# Interface swaps in a minibinder against an HNH nuclease domain-containing protein

Target, an HNH nuclease domain-containing protein or one domain of it: MRKHTKIYIKYFDYIADDFIPCEICNSKAVDIHHIKSRGMGGSNKDKIENLMAVCRKCHINYGDKKKHLDWLQKVHNKKIKEQSTRI

Starting minibinder, 94 residues: DFREHVRSIIRSIERIADRDRGRAPLSEEEIARALRRAERNVEELRNYVDSHDVREDQREILEAFIRVVERLREVVDDPREVRELLREARRALQ

The site lay mostly on target loops between Asp13 and Lys28, together with target Phe12, Lys79, Glu82, Gln83 and Arg86. All structures and effects described here were computed, not measured, and may not reflect real binding.

Each design was made from, and compared with, the best design so far, initially the starting sequence. Residues belong to the binder unless assigned to the target.

## Helices 1 and 2 and the amino terminus

Design 1 carried Arg15→His + Arg33→Asn, in helices 1 and 2 respectively. The starting binder could not be placed reliably on the target, so none of its residues had assignable contacts. After these swaps, the binder was predicted to hold the target more loosely, and its placement remained uncertain.

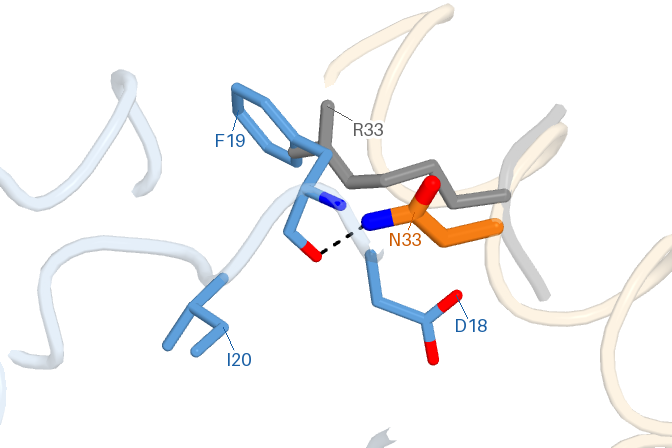
Arg33→Asn, with the old binder overlaid on the new pose, showing the old side chain in gray, the new one in orange and target Asp18, Phe19 and Ile20 in blue. In every panel, a dashed line is a polar contact in that particular model; the text follows the consensus of the predictions, so the two can differ.

Design 2, Arg33→Tyr + Tyr48→Lys, traded the places of a positive charge and an aromatic ring on helix 2. The model indicated impaired binding. No dependable pose emerged to explain it.

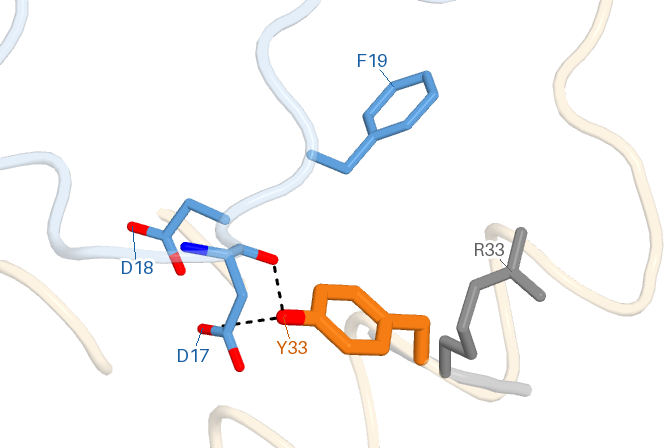
Arg33→Tyr with target Asp17, Asp18 and Phe19, the old binder overlaid on the new pose.

Design 3 replaced two arginines on helix 2 through Arg37→Glu + Arg40→His. This variant was predicted to bind less strongly than the starting design. Its contacts were also unresolved.

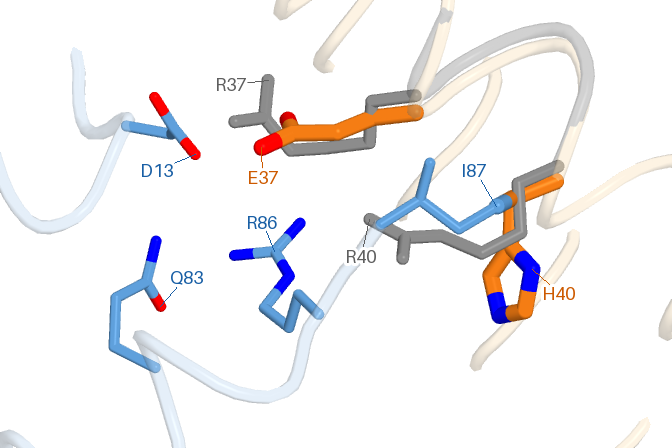
Arg37→Glu + Arg40→His with target Asp13, Gln83, Arg86 and Ile87, the old binder overlaid on the new pose.

Design 4, Asp1→Asn + Glu44→Leu, removed acidic side chains from the amino terminus and helix 2. The pair lowered predicted affinity and left the docking uncertain.

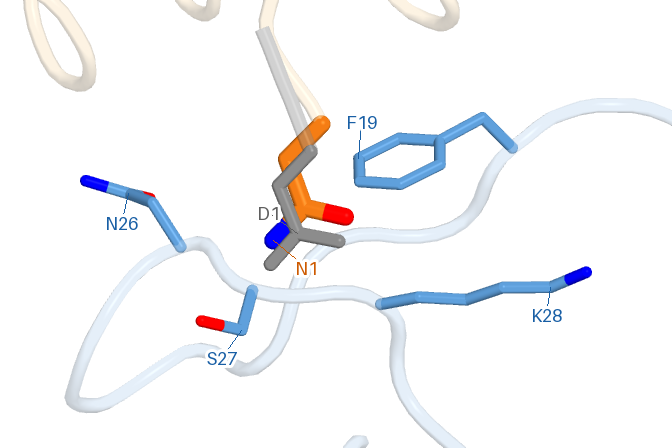
Asp1→Asn with target Phe19, Asn26, Ser27 and Lys28.

Design 5 placed Glu43→His + Tyr48→Ser on helix 2. Introducing them decreased computed affinity, again without interpretable contacts.

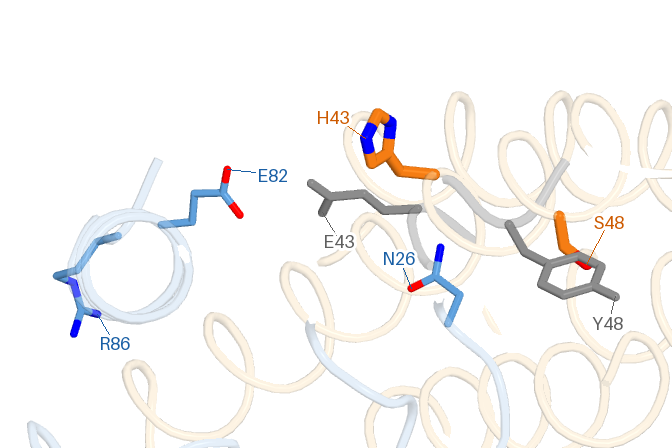
Glu43→His + Tyr48→Ser with target Asn26, Glu82 and Arg86.

Design 6, Asp1→Ser + Tyr48→Phe, removed the first residue's carboxylate and the tyrosine's hydroxyl. The binder was expected to hold on more loosely than the starting design, and no reliable geometry showed why.

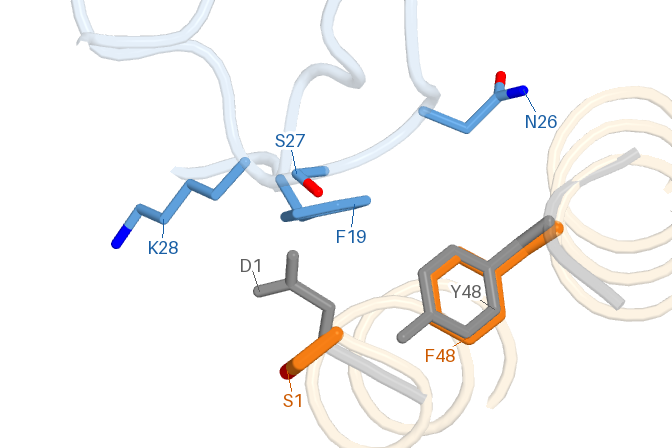
Asp1→Ser + Tyr48→Phe with target Phe19, Asn26, Ser27 and Lys28.

Design 7 put two rings on helix 2 with Arg37→His + Glu44→Tyr. Modelled binding was impaired, and the pose was still in doubt.

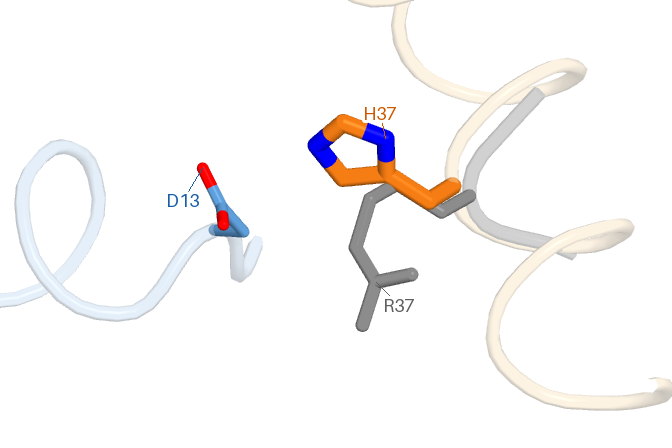
Arg37→His with target Asp13, the old binder overlaid on the new pose.

Design 8, Asp1→Glu + Ser12→His, lengthened the first side chain and added an imidazole to helix 1. The variant was predicted to bind far more strongly than the starting design and became the best design so far, now with a well-defined pose. Glu1 lay against target Ser27 and Lys28, hydrogen bonding to the serine and to the lysine's backbone. His12 rested on target Ile15 and hydrogen bonded to target Asp18. The longer side chains may have anchored helix 1 at two separate points, although neither swap was tested alone.

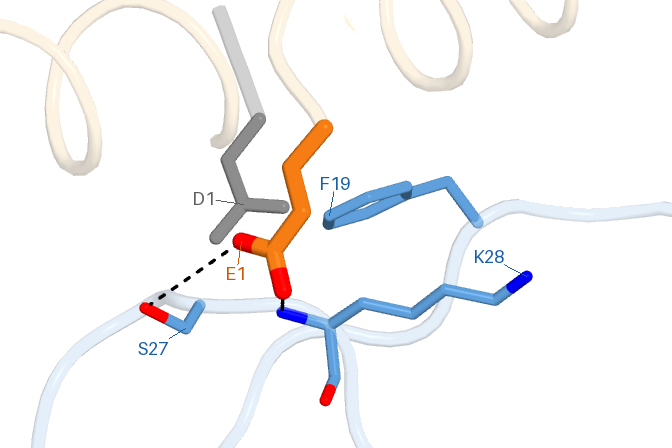
Asp1→Glu with target Phe19, Ser27 and Lys28.

## Helix 1 beside target Asp18 and Phe19

Design 9 carried His5→Asn + His12→Asn. His5 had leaned on target Phe19, while His12 had engaged target Ile15 and Asp18. The swaps lowered predicted affinity relative to design 8. Asn5 still met target Phe19, but Asn12 only grazed the histidine's former partners. Glu4 also lost its packing with target Phe19, and Ser8 its hydrogen bond to target Asp18. Asparagine was perhaps too small at position 12.

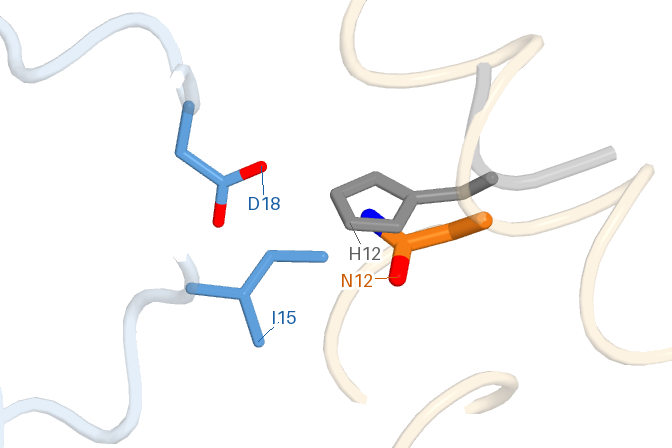
His12→Asn with target Ile15 and Asp18.

Design 10 combined Ser8→Trp + Ser51→Gln. Ser8 had hydrogen bonded to target Asp18 and the backbone of target Phe19, and Ser51 to target Asn26. Introducing the pair greatly decreased computed affinity. Trp8 pressed against target Asp17, Asp18 and Phe19 without either hydrogen bond. Gln51 kept the bond to target Asn26 and also reached target Ile24 and Cys25. Other contacts appeared, but Glu1 lost its bond to target Ser27, Arg11 its bond to the backbone of target Asp17, and His12 its packing with target Ile15. The added bulk probably shifted helix 1.

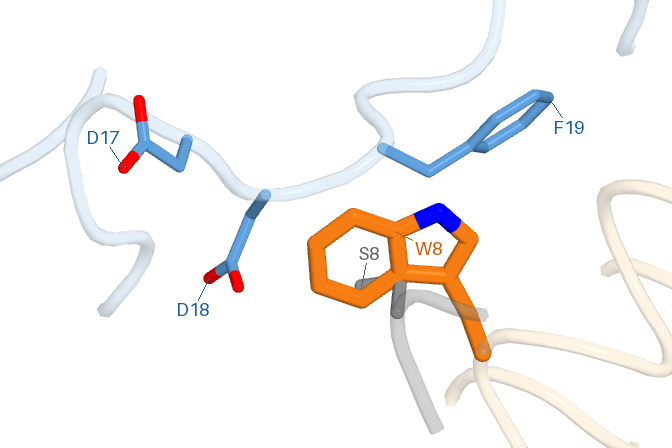
Ser8→Trp with target Asp17, Asp18 and Phe19.

Design 11, Ser8→Asp + Glu43→Met, replaced the same serine and a glutamate that had formed a salt bridge with target Arg86. The binder's predicted hold was far looser than that of design 8. Asp8 kept the backbone bond to target Phe19 but brought a negative charge close to target Asp18, and Met43 found no lasting partner. Glu1, Arg11 and His12 suffered the same losses as in design 10. Repulsion and the missing salt bridge could both have contributed.

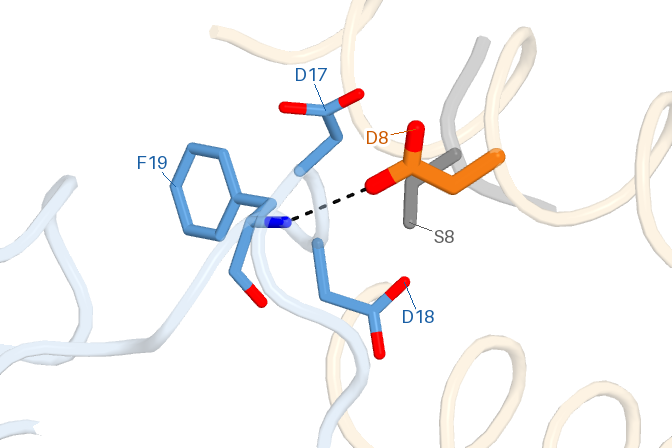
Ser8→Asp with target Asp17, Asp18 and Phe19.

## Along the target from Phe12 to Lys28

Design 12 carried Glu1→Leu + Arg33→Tyr. Glu1 had hydrogen bonded to target Ser27 and the backbone of target Lys28, and Arg33 had formed a salt bridge with target Asp13. The model indicated severely impaired binding and could no longer place the binder reliably. Leucine's side chain cannot form hydrogen bonds and tyrosine lacks a positive charge, so either swap may have removed an anchor.

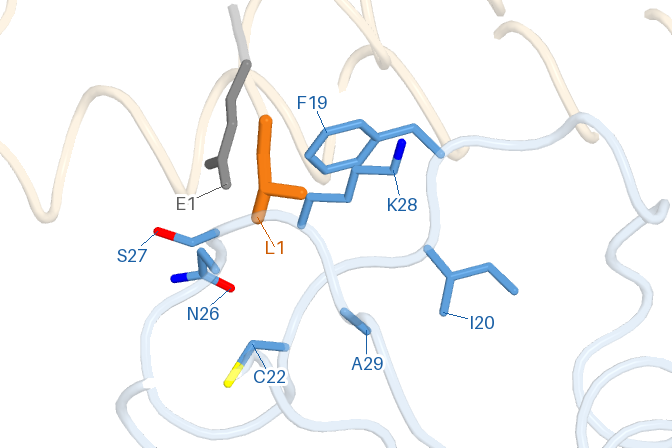
Glu1→Leu with target residues including Phe19, Ser27 and Lys28, the variant overlaid on the earlier design's pose.

Design 13 combined Asn47→Glu + Tyr48→Leu. Asn47 had only brushed target Asn26, whereas Tyr48 had lain across target Asn26 and Ser27. The variant was predicted to bind far less strongly than design 8, and its pose became uncertain. Leucine may have been a poor substitute for the flat ring, or the added negative charge may have been unfavorable.

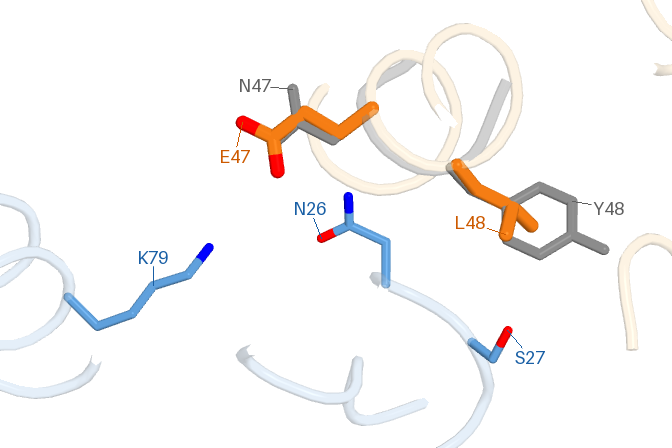
Asn47→Glu + Tyr48→Leu with target Asn26, Ser27 and Lys79.

Design 14 carried Arg40→Lys + Glu44→Lys. Arg40 had hydrogen bonded to the backbone of target Phe12 and Asp13 and touched target Tyr14 and the similarly charged target Arg86. Glu44 had hydrogen bonded to target Tyr14, packing against it and target Pro21. The swaps sharply lowered predicted affinity and left no trustworthy pose. Lysine offers fewer hydrogen bond donors than arginine and reverses glutamate's charge, and either change could have disrupted this network.

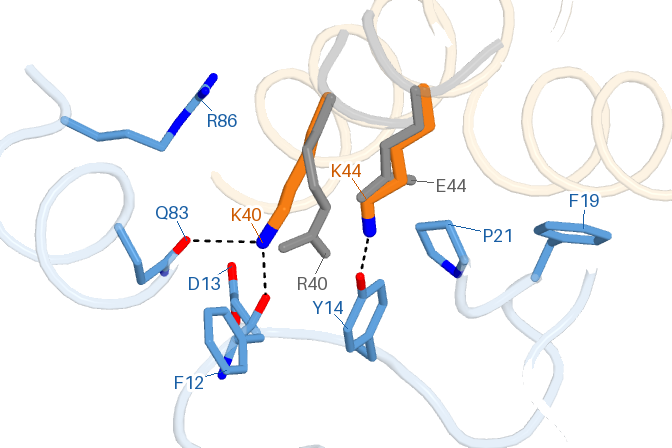
Arg40→Lys + Glu44→Lys with target residues including Phe12, Asp13, Tyr14, Pro21 and Arg86.

Design 15 paired His5→Asn + Val6→Ala. His5 had rested on target Phe19, and Val6 had made no consistent target contact. Introducing them increased predicted affinity over design 8, and both were carried forward. Asn5 still met target Phe19, Ala6 had no stable target partner, and Ser8 lost its bond to target Asp18, so the contacts did not explain the gain. Because design 9 shared His5→Asn, the result suggested that His12→Asn had been the liability there, unless Ala6 was offsetting a cost of Asn5 here.

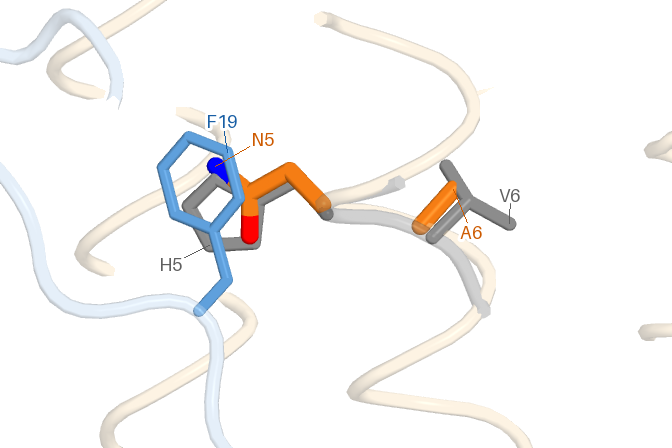
His5→Asn + Val6→Ala with target Phe19.

## The charged and polar margins of the site

Design 16 carried Arg33→Thr + Ser51→Trp. Arg33 had formed a salt bridge with target Asp13, and Ser51 a hydrogen bond with target Asn26. After the swaps, the binder was expected to hold on far more loosely than design 15. Thr33 scarcely reached target Asp13, and Trp51 lay on target Cys25 without the serine's bond. Tyr48 and His52 gained contacts nearby, but Ser8 lost its backbone bond to target Phe19 and His12 its packing with target Ile15. The extra packing apparently could not repay these losses.

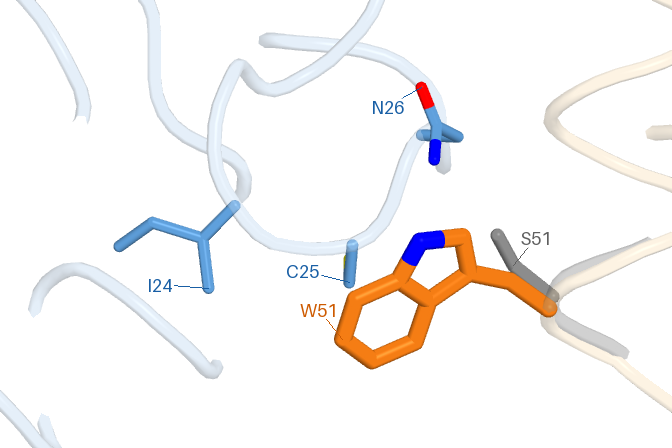
Ser51→Trp with target Ile24, Cys25 and Asn26.

Design 17, Arg33→Ser + Glu43→Arg, changed the salt bridge partners of target Asp13 and Arg86, respectively. Modelled binding was impaired relative to design 15. Ser33 made no persistent contact, Arg43 brought a positive charge close to target Arg86, and Arg40 stopped packing against that residue. Losing both ion pairs while adding a repulsion was the likely cause.

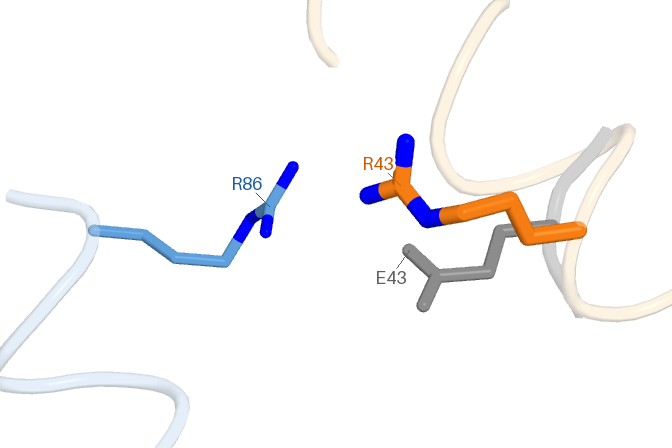
Glu43→Arg with target Arg86.

Design 18 combined Asn41→Arg + Asn47→Arg on helix 2. Asn41 had lacked a stable target contact, and Asn47 had only skimmed target Asn26. The variant was predicted to bind more strongly than design 15 and became the best design so far. Arg41 lay against target Tyr14 and formed a salt bridge with target Asp18, while Arg47 formed another with target Glu82. Arg40 exchanged its backbone bonds and its packing with target Tyr14 for a salt bridge to target Asp13, which Arg37 now also pressed against. Ser8 regained its bond to target Asp18. The long, positive side chains probably reached acidic groups that the asparagines could not, though their separate contributions were unknown.

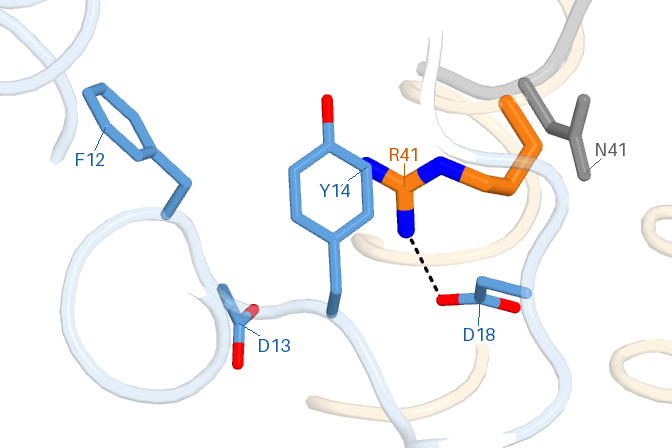
Asn41→Arg with target Phe12, Asp13, Tyr14 and Asp18.

Design 19 carried Glu1→Ser + Asn5→Leu. Glu1 had packed against target Phe19, Ser27 and Lys28 and bonded to the lysine's backbone, and Asn5 had touched target Phe19. The pair greatly lowered predicted affinity relative to design 18. Ser1 made only glancing contact with target Phe19 and Lys28. Leu5 still met target Phe19, but Ser8 lost its bond to that residue's backbone. Serine was plausibly too short to replace glutamate, although an effect of Leu5 could not be excluded.

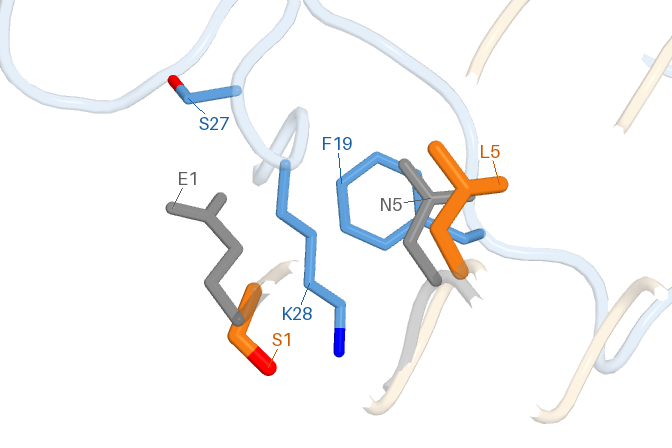
Glu1→Ser + Asn5→Leu with target Phe19, Ser27 and Lys28.

## The interface as a whole

Design 18 was the best overall, with a confidently modelled interface and far stronger predicted binding than the starting design. It carried Asp1→Glu + His5→Asn + Val6→Ala + Ser12→His + Asn41→Arg + Asn47→Arg.

Final sequence: EFRENARSIIRHIERIADRDRGRAPLSEEEIARALRRAERRVEELRRYVDSHDVREDQREILEAFIRVVERLREVVDDPREVRELLREARRALQ

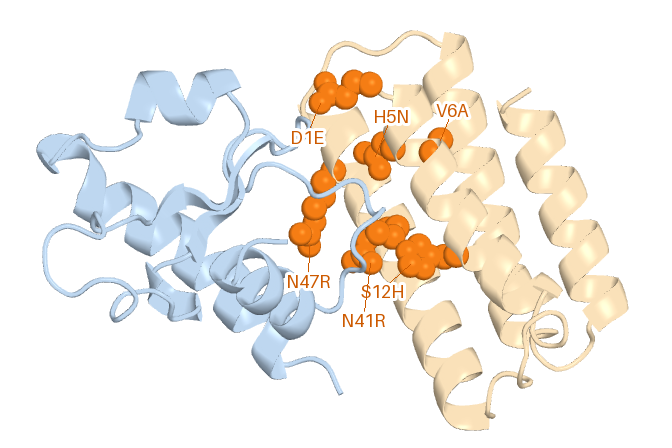
The final complex, with the target in pale blue, the binder in pale orange and side chains that differ from the start as orange spheres.

The predictions favored a largely polar interface with matched charges. At the amino terminus and along helix 1, they favored glutamate at position 1 to reach target Ser27 and Lys28, a small, neutral hydrogen bonding residue at 8, and histidine at 12 against target Ile15 and Asp18. Glu4 and Asn5 covered target Phe19, Glu4 also paired with target Lys28, and Arg11 held the backbone of target Asp17.

On helix 2, they favored arginines at 33, 37 and 40 around target Asp13, at 41 for target Asp18 and at 47 for target Glu82. Glutamate suited position 43, opposite target Arg86, and position 44, beside target Tyr14. Tyr48, Ser51 and the adjoining His52 supplied rings and hydrogen bonds around target Asn26 and Ser27.

The predictions disfavored designs with bulk at 8 or 51, a short or hydrophobic residue at 1, like charges facing the target from 8 or 43, or replacements of Arg33, Glu44 or Tyr48. Because every swap came in a pair, each preference for a single position remains an inference.